The target is an Ig-like domain-containing protein from Micromonosporaceae.

Target sequence: MTTWAEFIDAEIPQPATITVEAFAGAGAHGPVYSAAVQVTDCVVDDTSRLVRVQTQDAAGSEKVSKTTVLCPPGTSAPAGSRVTLPSGRVTRVLVVAELDDHGLDLPSHVELSLE

Starting minibinder sequence: SLSGEEGLIIKSRMLRLAEELAESEEEFEELKRIIKEVVENPEGSKEEVLERLERKFEEFLRRREERN

Computed backbone of the complex, before any changes:
């Protein structure tokens, strides 16, 4: 079974670094964020896709995610977190998912669907 | 053939979709078998592989609808 680090070393010549300011709650003057953390060994996919975001509506809401980032396991970026991409674009996390699958040779990682 | 990066992106994307679509562990395992079959024998470009996976997922959903 391949770890994320092993996969990056073998297959990704120029891995990305993002900056994550984890969402820490709503404050009197808008969202509150934790200190910025650089997350290395990421893969950025700038392909738009529709994602379903949980809302107060029973039906949920679909939003466009313009960028997906695949991050090392253990990356903490709850929905609402602020992310700065390598391009310098500042965006926010719509959906976070933790993925792995030994049968698909998919190393454990965290997927961030960004606005 | 697919690069390692292309394969990673396809697997991650399609696994997420399979998680959203499956209504049971049995369905999830079947959708994963579909992903594995296609990505282990890729023919064509990344776009063609994704299109083939999307068609197979749509056929799965159609068959499920016919049972219900």

Nothing here was measured; all structures and outcomes are computed predictions.

## Mutant 1: positions 15 and 19

With leucine 15 to alanine and glutamate 19 to glycine in binder helix 1, the modelled complex appeared less stable than the starting design, which remained the parent. Leu15 had grazed the target's Leu99, Asp100, Asp101, Leu104 and Leu106. Alanine no longer reached the first two, and Gly19 lost a faint contact with target Leu99. Glycine may also have loosened the helix.

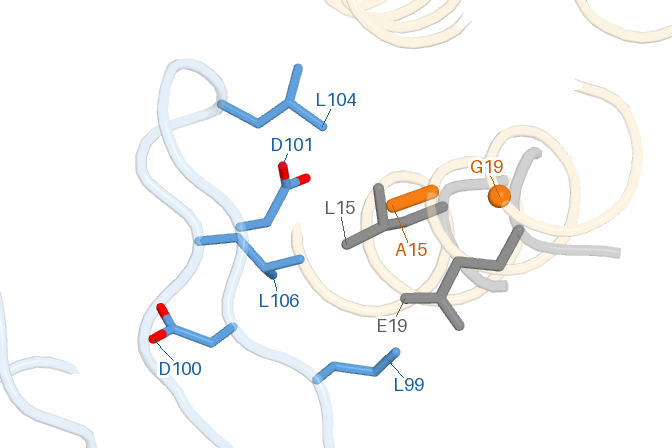
Leucine 15 to alanine and glutamate 19 to glycine, with old side chains gray, new ones orange, and target Leu99, Asp100, Asp101, Leu104 and Leu106 blue. These views use one predicted model apiece and draw its polar contacts as dashes; a bond that most other predictions lack is treated as absent in the text.

## Mutant 2: positions 5 and 13

Predicted affinity after changing glutamate 5 to arginine and arginine 13 to glutamine, both in helix 1, turned out higher. Arg5 still lay against target Ile12 and Val43 and added a hydrogen bond to the backbone of Val44. Gln13 hydrogen-bonded to target Arg49, which the old arginine had only brushed and probably repelled. Either mutation could have helped, and both passed into the new parent.

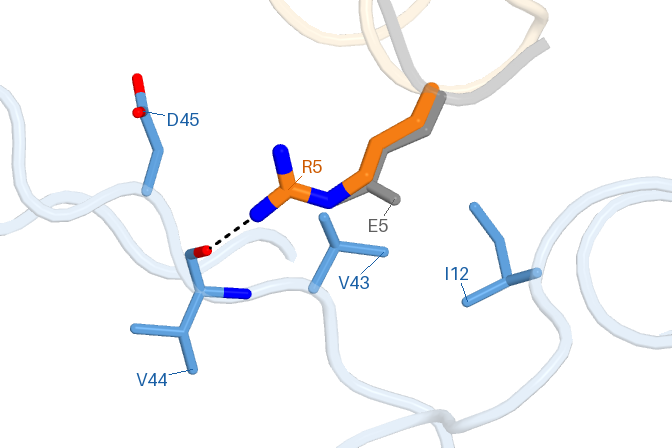
Glutamate 5 to arginine, with target Ile12, Val43, Val44 and Asp45.

## Mutant 3: positions 15 and 32

Leucine 15 to lysine in helix 1 and lysine 32 to serine in helix 2 were assessed together. Predicted binding was far worse than the parent's. Lys15 formed a salt bridge with target Asp100 but gave up leucine's packing against Leu99 and Leu106, while Ser32 lost the bridge to target Asp101. The new charge pair apparently could not repay these losses.

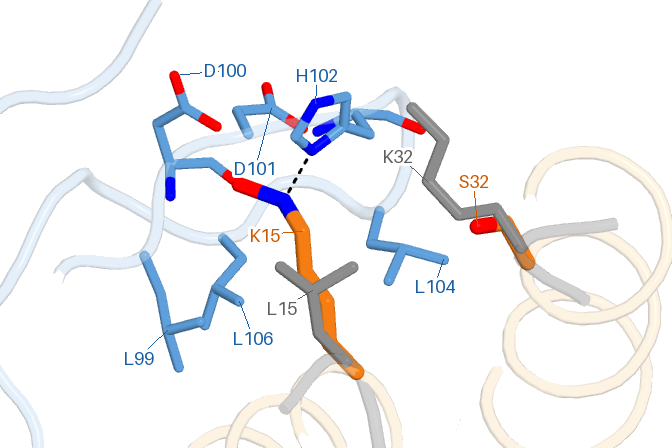
Leucine 15 to lysine and lysine 32 to serine, with target Leu99, Asp100, Asp101 and Leu106.

## Mutant 4: positions 13 and 35

Mutating glutamine 13 to arginine in helix 1 and isoleucine 35 to phenylalanine in helix 2 greatly weakened predicted binding. Arg13 replaced the hydrogen bond to target Arg49 with a close approach of two positive charges, a likely penalty. Phe35 still met target Leu104, but binder Lys11 shifted from that residue to Asp105, so the bulkier ring may also have mattered.

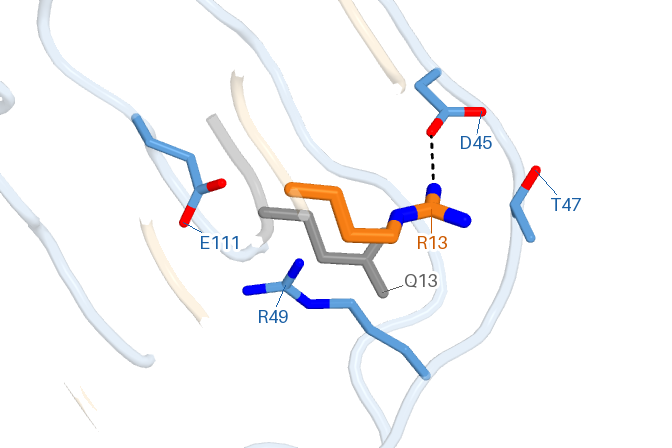
Glutamine 13 to arginine, with target Asp45, Thr47, Arg49 and Glu111.

## Mutant 5: positions 5 and 8

Carrying arginine 5 to glutamate and leucine 8 to phenylalanine in helix 1, the modelled complex appeared less stable than the parent's. The return to glutamate removed the hydrogen bond to the target's Val44 backbone. Phe8 stayed among target Trp4, Phe7, Leu70 and Pro107, but traded Val43 for Leu106 and His109. The lost bond, the ring's different fit or both could have been responsible.

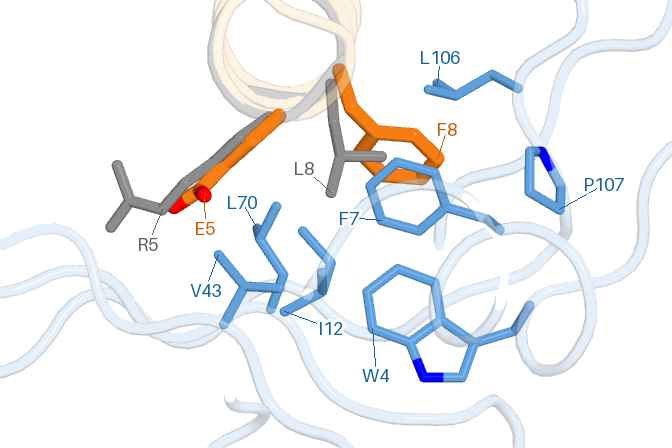
Leucine 8 to phenylalanine and arginine 5 to glutamate, with target Trp4, Phe7, Ile12, Val43 and Leu70.

## Mutant 6: positions 8 and 36

Computed affinity following leucine 8 to tryptophan in helix 1 and lysine 36 to phenylalanine in helix 2 came out far lower. The binder could not be placed reliably, leaving its new contacts unknown. Tryptophan may have been too large for the hydrophobic patch around target Trp4, Phe7 and Leu70, and a phenylalanine side chain could not supply Lys36's hydrogen bond to the target's Gly103 backbone.

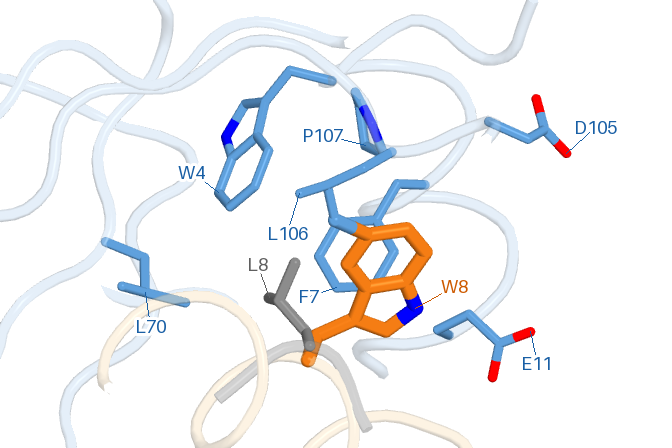
Leucine 8 to tryptophan, with target Trp4, Phe7, Leu70 and Pro107.

## Mutant 7: positions 51 and 57

A mutant with glutamate 51 to aspartate and phenylalanine 57 to tyrosine, both in helix 3, was compared with the parent. Its predicted binding was better, and it became the new parent. Neither position touched the target consistently in either design, and binder Lys36 lost its packing against target Leu104, so the contacts did not explain the gain.

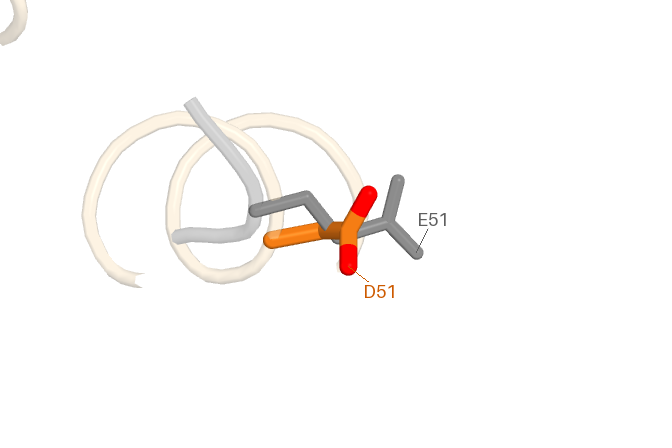
Glutamate 51 to aspartate, with no target residue near enough to draw.

## Mutant 8: positions 9 and 11

In helix 1, isoleucine 9 to lysine and lysine 11 to tryptophan sharply weakened predicted binding, and no trustworthy bound arrangement emerged. In the parent, Ile9 had rested on target Val43 and Asp45, while Lys11 lay along target Leu104 and Leu106 and hydrogen-bonded to the Leu104 backbone. A charge beside the valine, or a rigid ring replacing the flexible lysine, could each have spoiled the fit.

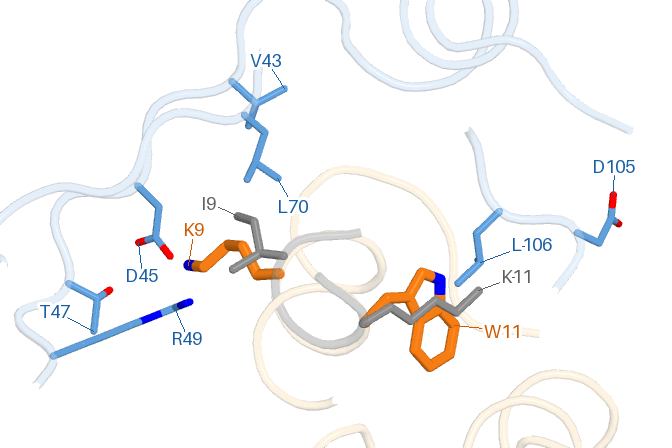
Lysine 11 to tryptophan and isoleucine 9 to lysine, with target Val43, Asp45, Asp105 and Leu106.

## Mutant 9: positions 15 and 32

With leucine 15 to valine in helix 1 and lysine 32 to serine in helix 2, the predicted complex looked less stable than the parent's. Val15 kept target Leu99 but exchanged Leu106 for His102, and binder Ile9 slipped off target Val43. Ser32 again forfeited the salt bridge to target Asp101. That bridge probably mattered, although serine was never tested without a mutation at position 15.

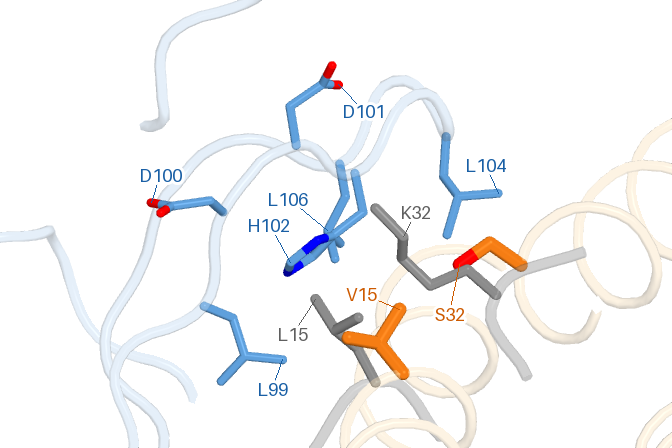
Leucine 15 to valine and lysine 32 to serine, with target Leu99, Asp101, His102 and Leu106.

## Mutant 10: positions 8 and 32

Predicted affinity after leucine 8 to valine in helix 1 and lysine 32 to arginine in helix 2 was essentially unchanged, and the parent was kept. The smaller Val8 held target Trp4 and Phe7 and gained Leu106, but lost Val43, Leu70 and Pro107. Arg32 left target Asp101 to hydrogen-bond with the His102 backbone, and binder Leu15 and Phe28 also met that histidine. These new contacts may have offset the losses.

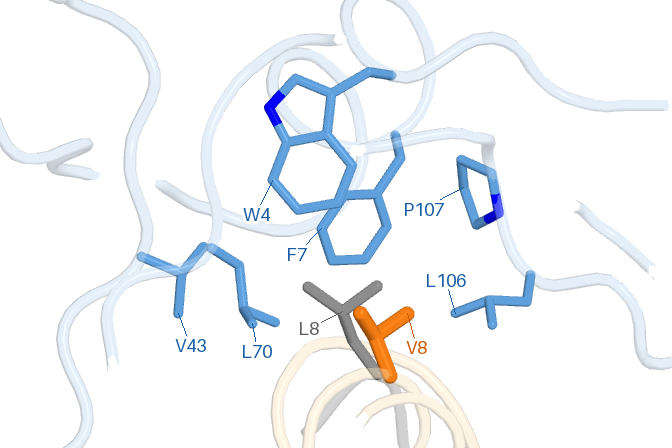
Leucine 8 to valine, with target Trp4, Phe7, Val43, Leu70 and Leu106.

## Mutant 11: positions 4 and 35

Glycine 4 to alanine in helix 1 was paired with isoleucine 35 to valine in helix 2. Predicted binding was about equivalent to the parent's, and neither mutation was adopted. Alanine's methyl group settled against target Phe7 and Glu11, which glycine had hardly reached, and Val35 still touched target Leu104. Either both effects were small or they cancelled.

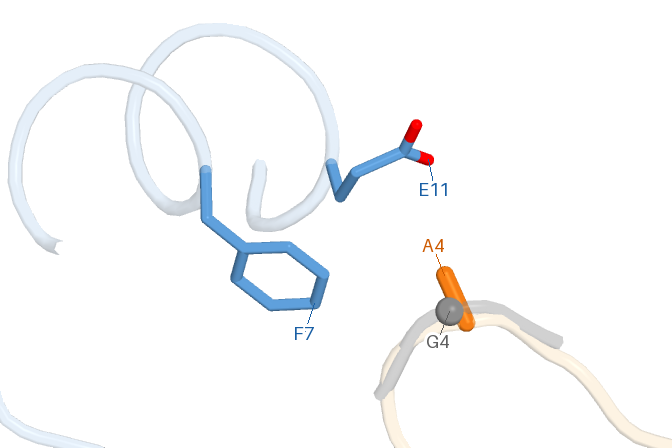
Glycine 4 to alanine, with target Phe7 and Glu11.

## Mutant 12: positions 9 and 36

Changing isoleucine 9 to asparagine in helix 1 and lysine 36 to glutamine in helix 2 severely weakened predicted binding and left the binder's placement uncertain. Lys36 had only skimmed target Gly103 and Leu104 in this parent. The likelier cause was therefore the loss of Ile9's nonpolar surface against target Val43, though the two mutations were not separated.

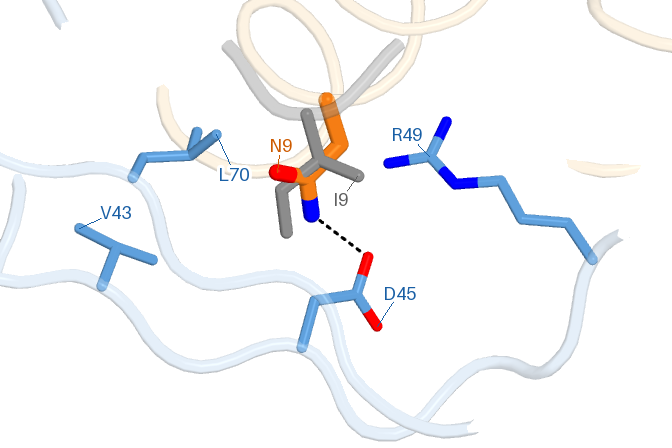
Isoleucine 9 to asparagine, with target Val43, Asp45, Arg49 and Leu70.

## Mutant 13: positions 11 and 15

Carrying lysine 11 to methionine and leucine 15 to tyrosine in helix 1, the modelled complex appeared far less stable than the parent's. Met11 preserved packing against target Leu104 and Leu106 but lost the backbone hydrogen bond. Tyr15 added a hydrogen bond to target Asp101, yet binder Ile9 and Ser12 lost their packing against target Val43 and Leu70, respectively. The larger ring may have shifted the helix.

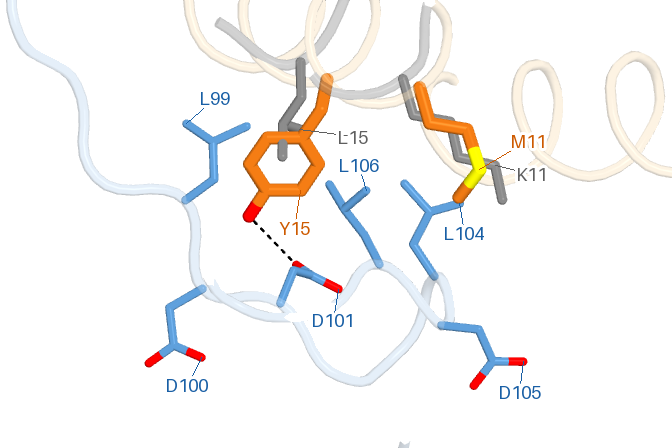
Leucine 15 to tyrosine and lysine 11 to methionine, with target Leu99, Asp101, Leu104 and Leu106.

## Mutant 14: positions 4 and 52

Computed affinity following glycine 4 to alanine in helix 1 and arginine 52 to alanine in helix 3 turned out higher, making this the new parent. Ala4 again nestled against target Phe7 and Glu11, while position 52 had no lasting target contact with either side chain. Added packing and a steadier helix were plausible benefits, but Ala4 had brought no net gain alongside Val35, so it could not take sole credit.

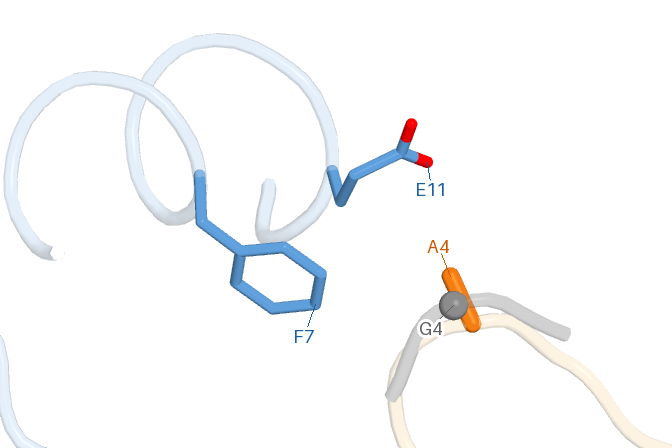
Glycine 4 to alanine, beside target Phe7 and Glu11.

## Mutant 15: positions 28 and 45

Phenylalanine 28 to leucine in helix 2 and serine 45 to glycine in a binder loop were evaluated together. Predicted binding was about the same, so the parent stayed. Neither position engaged the target steadily before or after, consistent with the neutral result.

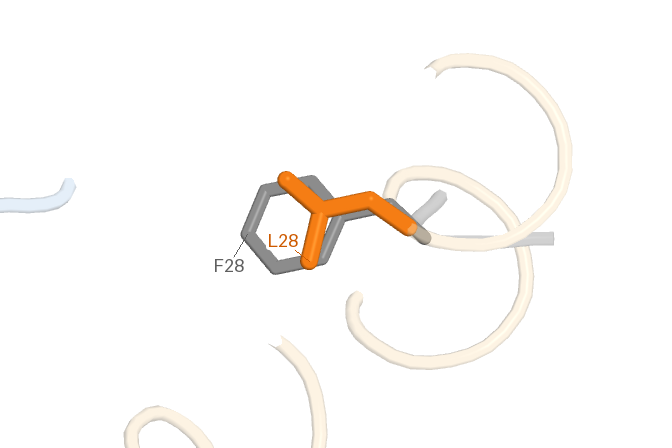
Phenylalanine 28 to leucine, with no target residue near enough to draw.

## Mutant 16: positions 11 and 16

In helix 1, lysine 11 to tyrosine and arginine 16 to lysine greatly weakened predicted binding. Tyr11 stayed against target Leu104 and Leu106 but, like methionine, lacked the backbone hydrogen bond, and binder Ile35 lost contact with Leu104. Lys16 kept the salt bridge to target Glu111 and hydrogen-bonded to Ser113, but no longer lay snugly against the glutamate. Either mutation could have contributed.

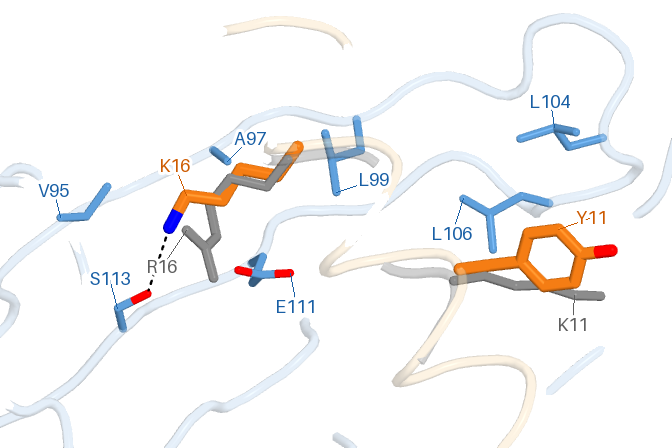
Arginine 16 to lysine and lysine 11 to tyrosine, with target Leu104, Leu106, Glu111 and Ser113.

## The resulting design

Mutant 14 was the best overall, with far better predicted binding than the start and a confidently modelled interface. It carried glycine 4 to alanine, glutamate 5 to arginine, arginine 13 to glutamine, glutamate 51 to aspartate, arginine 52 to alanine and phenylalanine 57 to tyrosine.

Final sequence: SLSAREGLIIKSQMLRLAEELAESEEEFEELKRIIKEVVENPEGSKEEVLDALERKYEEFLRRREERN

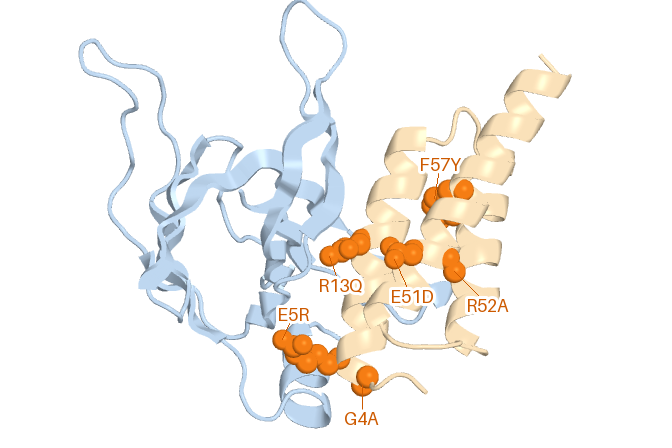
The final complex, with the target pale blue, the binder pale orange and side chains that differ from the start as orange spheres.

## What this target wants from a binder

The predictions favored an interface carried mainly by helix 1, although paired mutations made each individual preference an inference. Its nonpolar contacts came from small or medium aliphatic side chains: Ala4 against target Phe7, Leu8 among target Trp4, Phe7 and Leu70, Ile9 on target Val43, and Leu15 against target Leu99 and Leu106.

Around these, the favored side chains were polar. Binder Arg5 and Lys11 donated hydrogen bonds to the target backbone at Val44 and Leu104, respectively. Ser12 bonded to target His109 and Glu111, Arg16 paired with that glutamate, and neutral Gln13 reached target Thr68 in the final model. Helix 2 supplied Lys32 for target Asp101 and Ile35 for target Leu104, with arginine and valine, respectively, tolerated in the pairs tested. In the final model, helix 3 added complementary charges: Lys46 for target Asp45, and Asp51 and Glu54 for target Arg49.

The predictions disfavored mutants with aromatic rings at binder position 8, polar residues at 9, replacements for Lys11 or Leu15, serine at 32, or a positive charge at 13 beside target Arg49.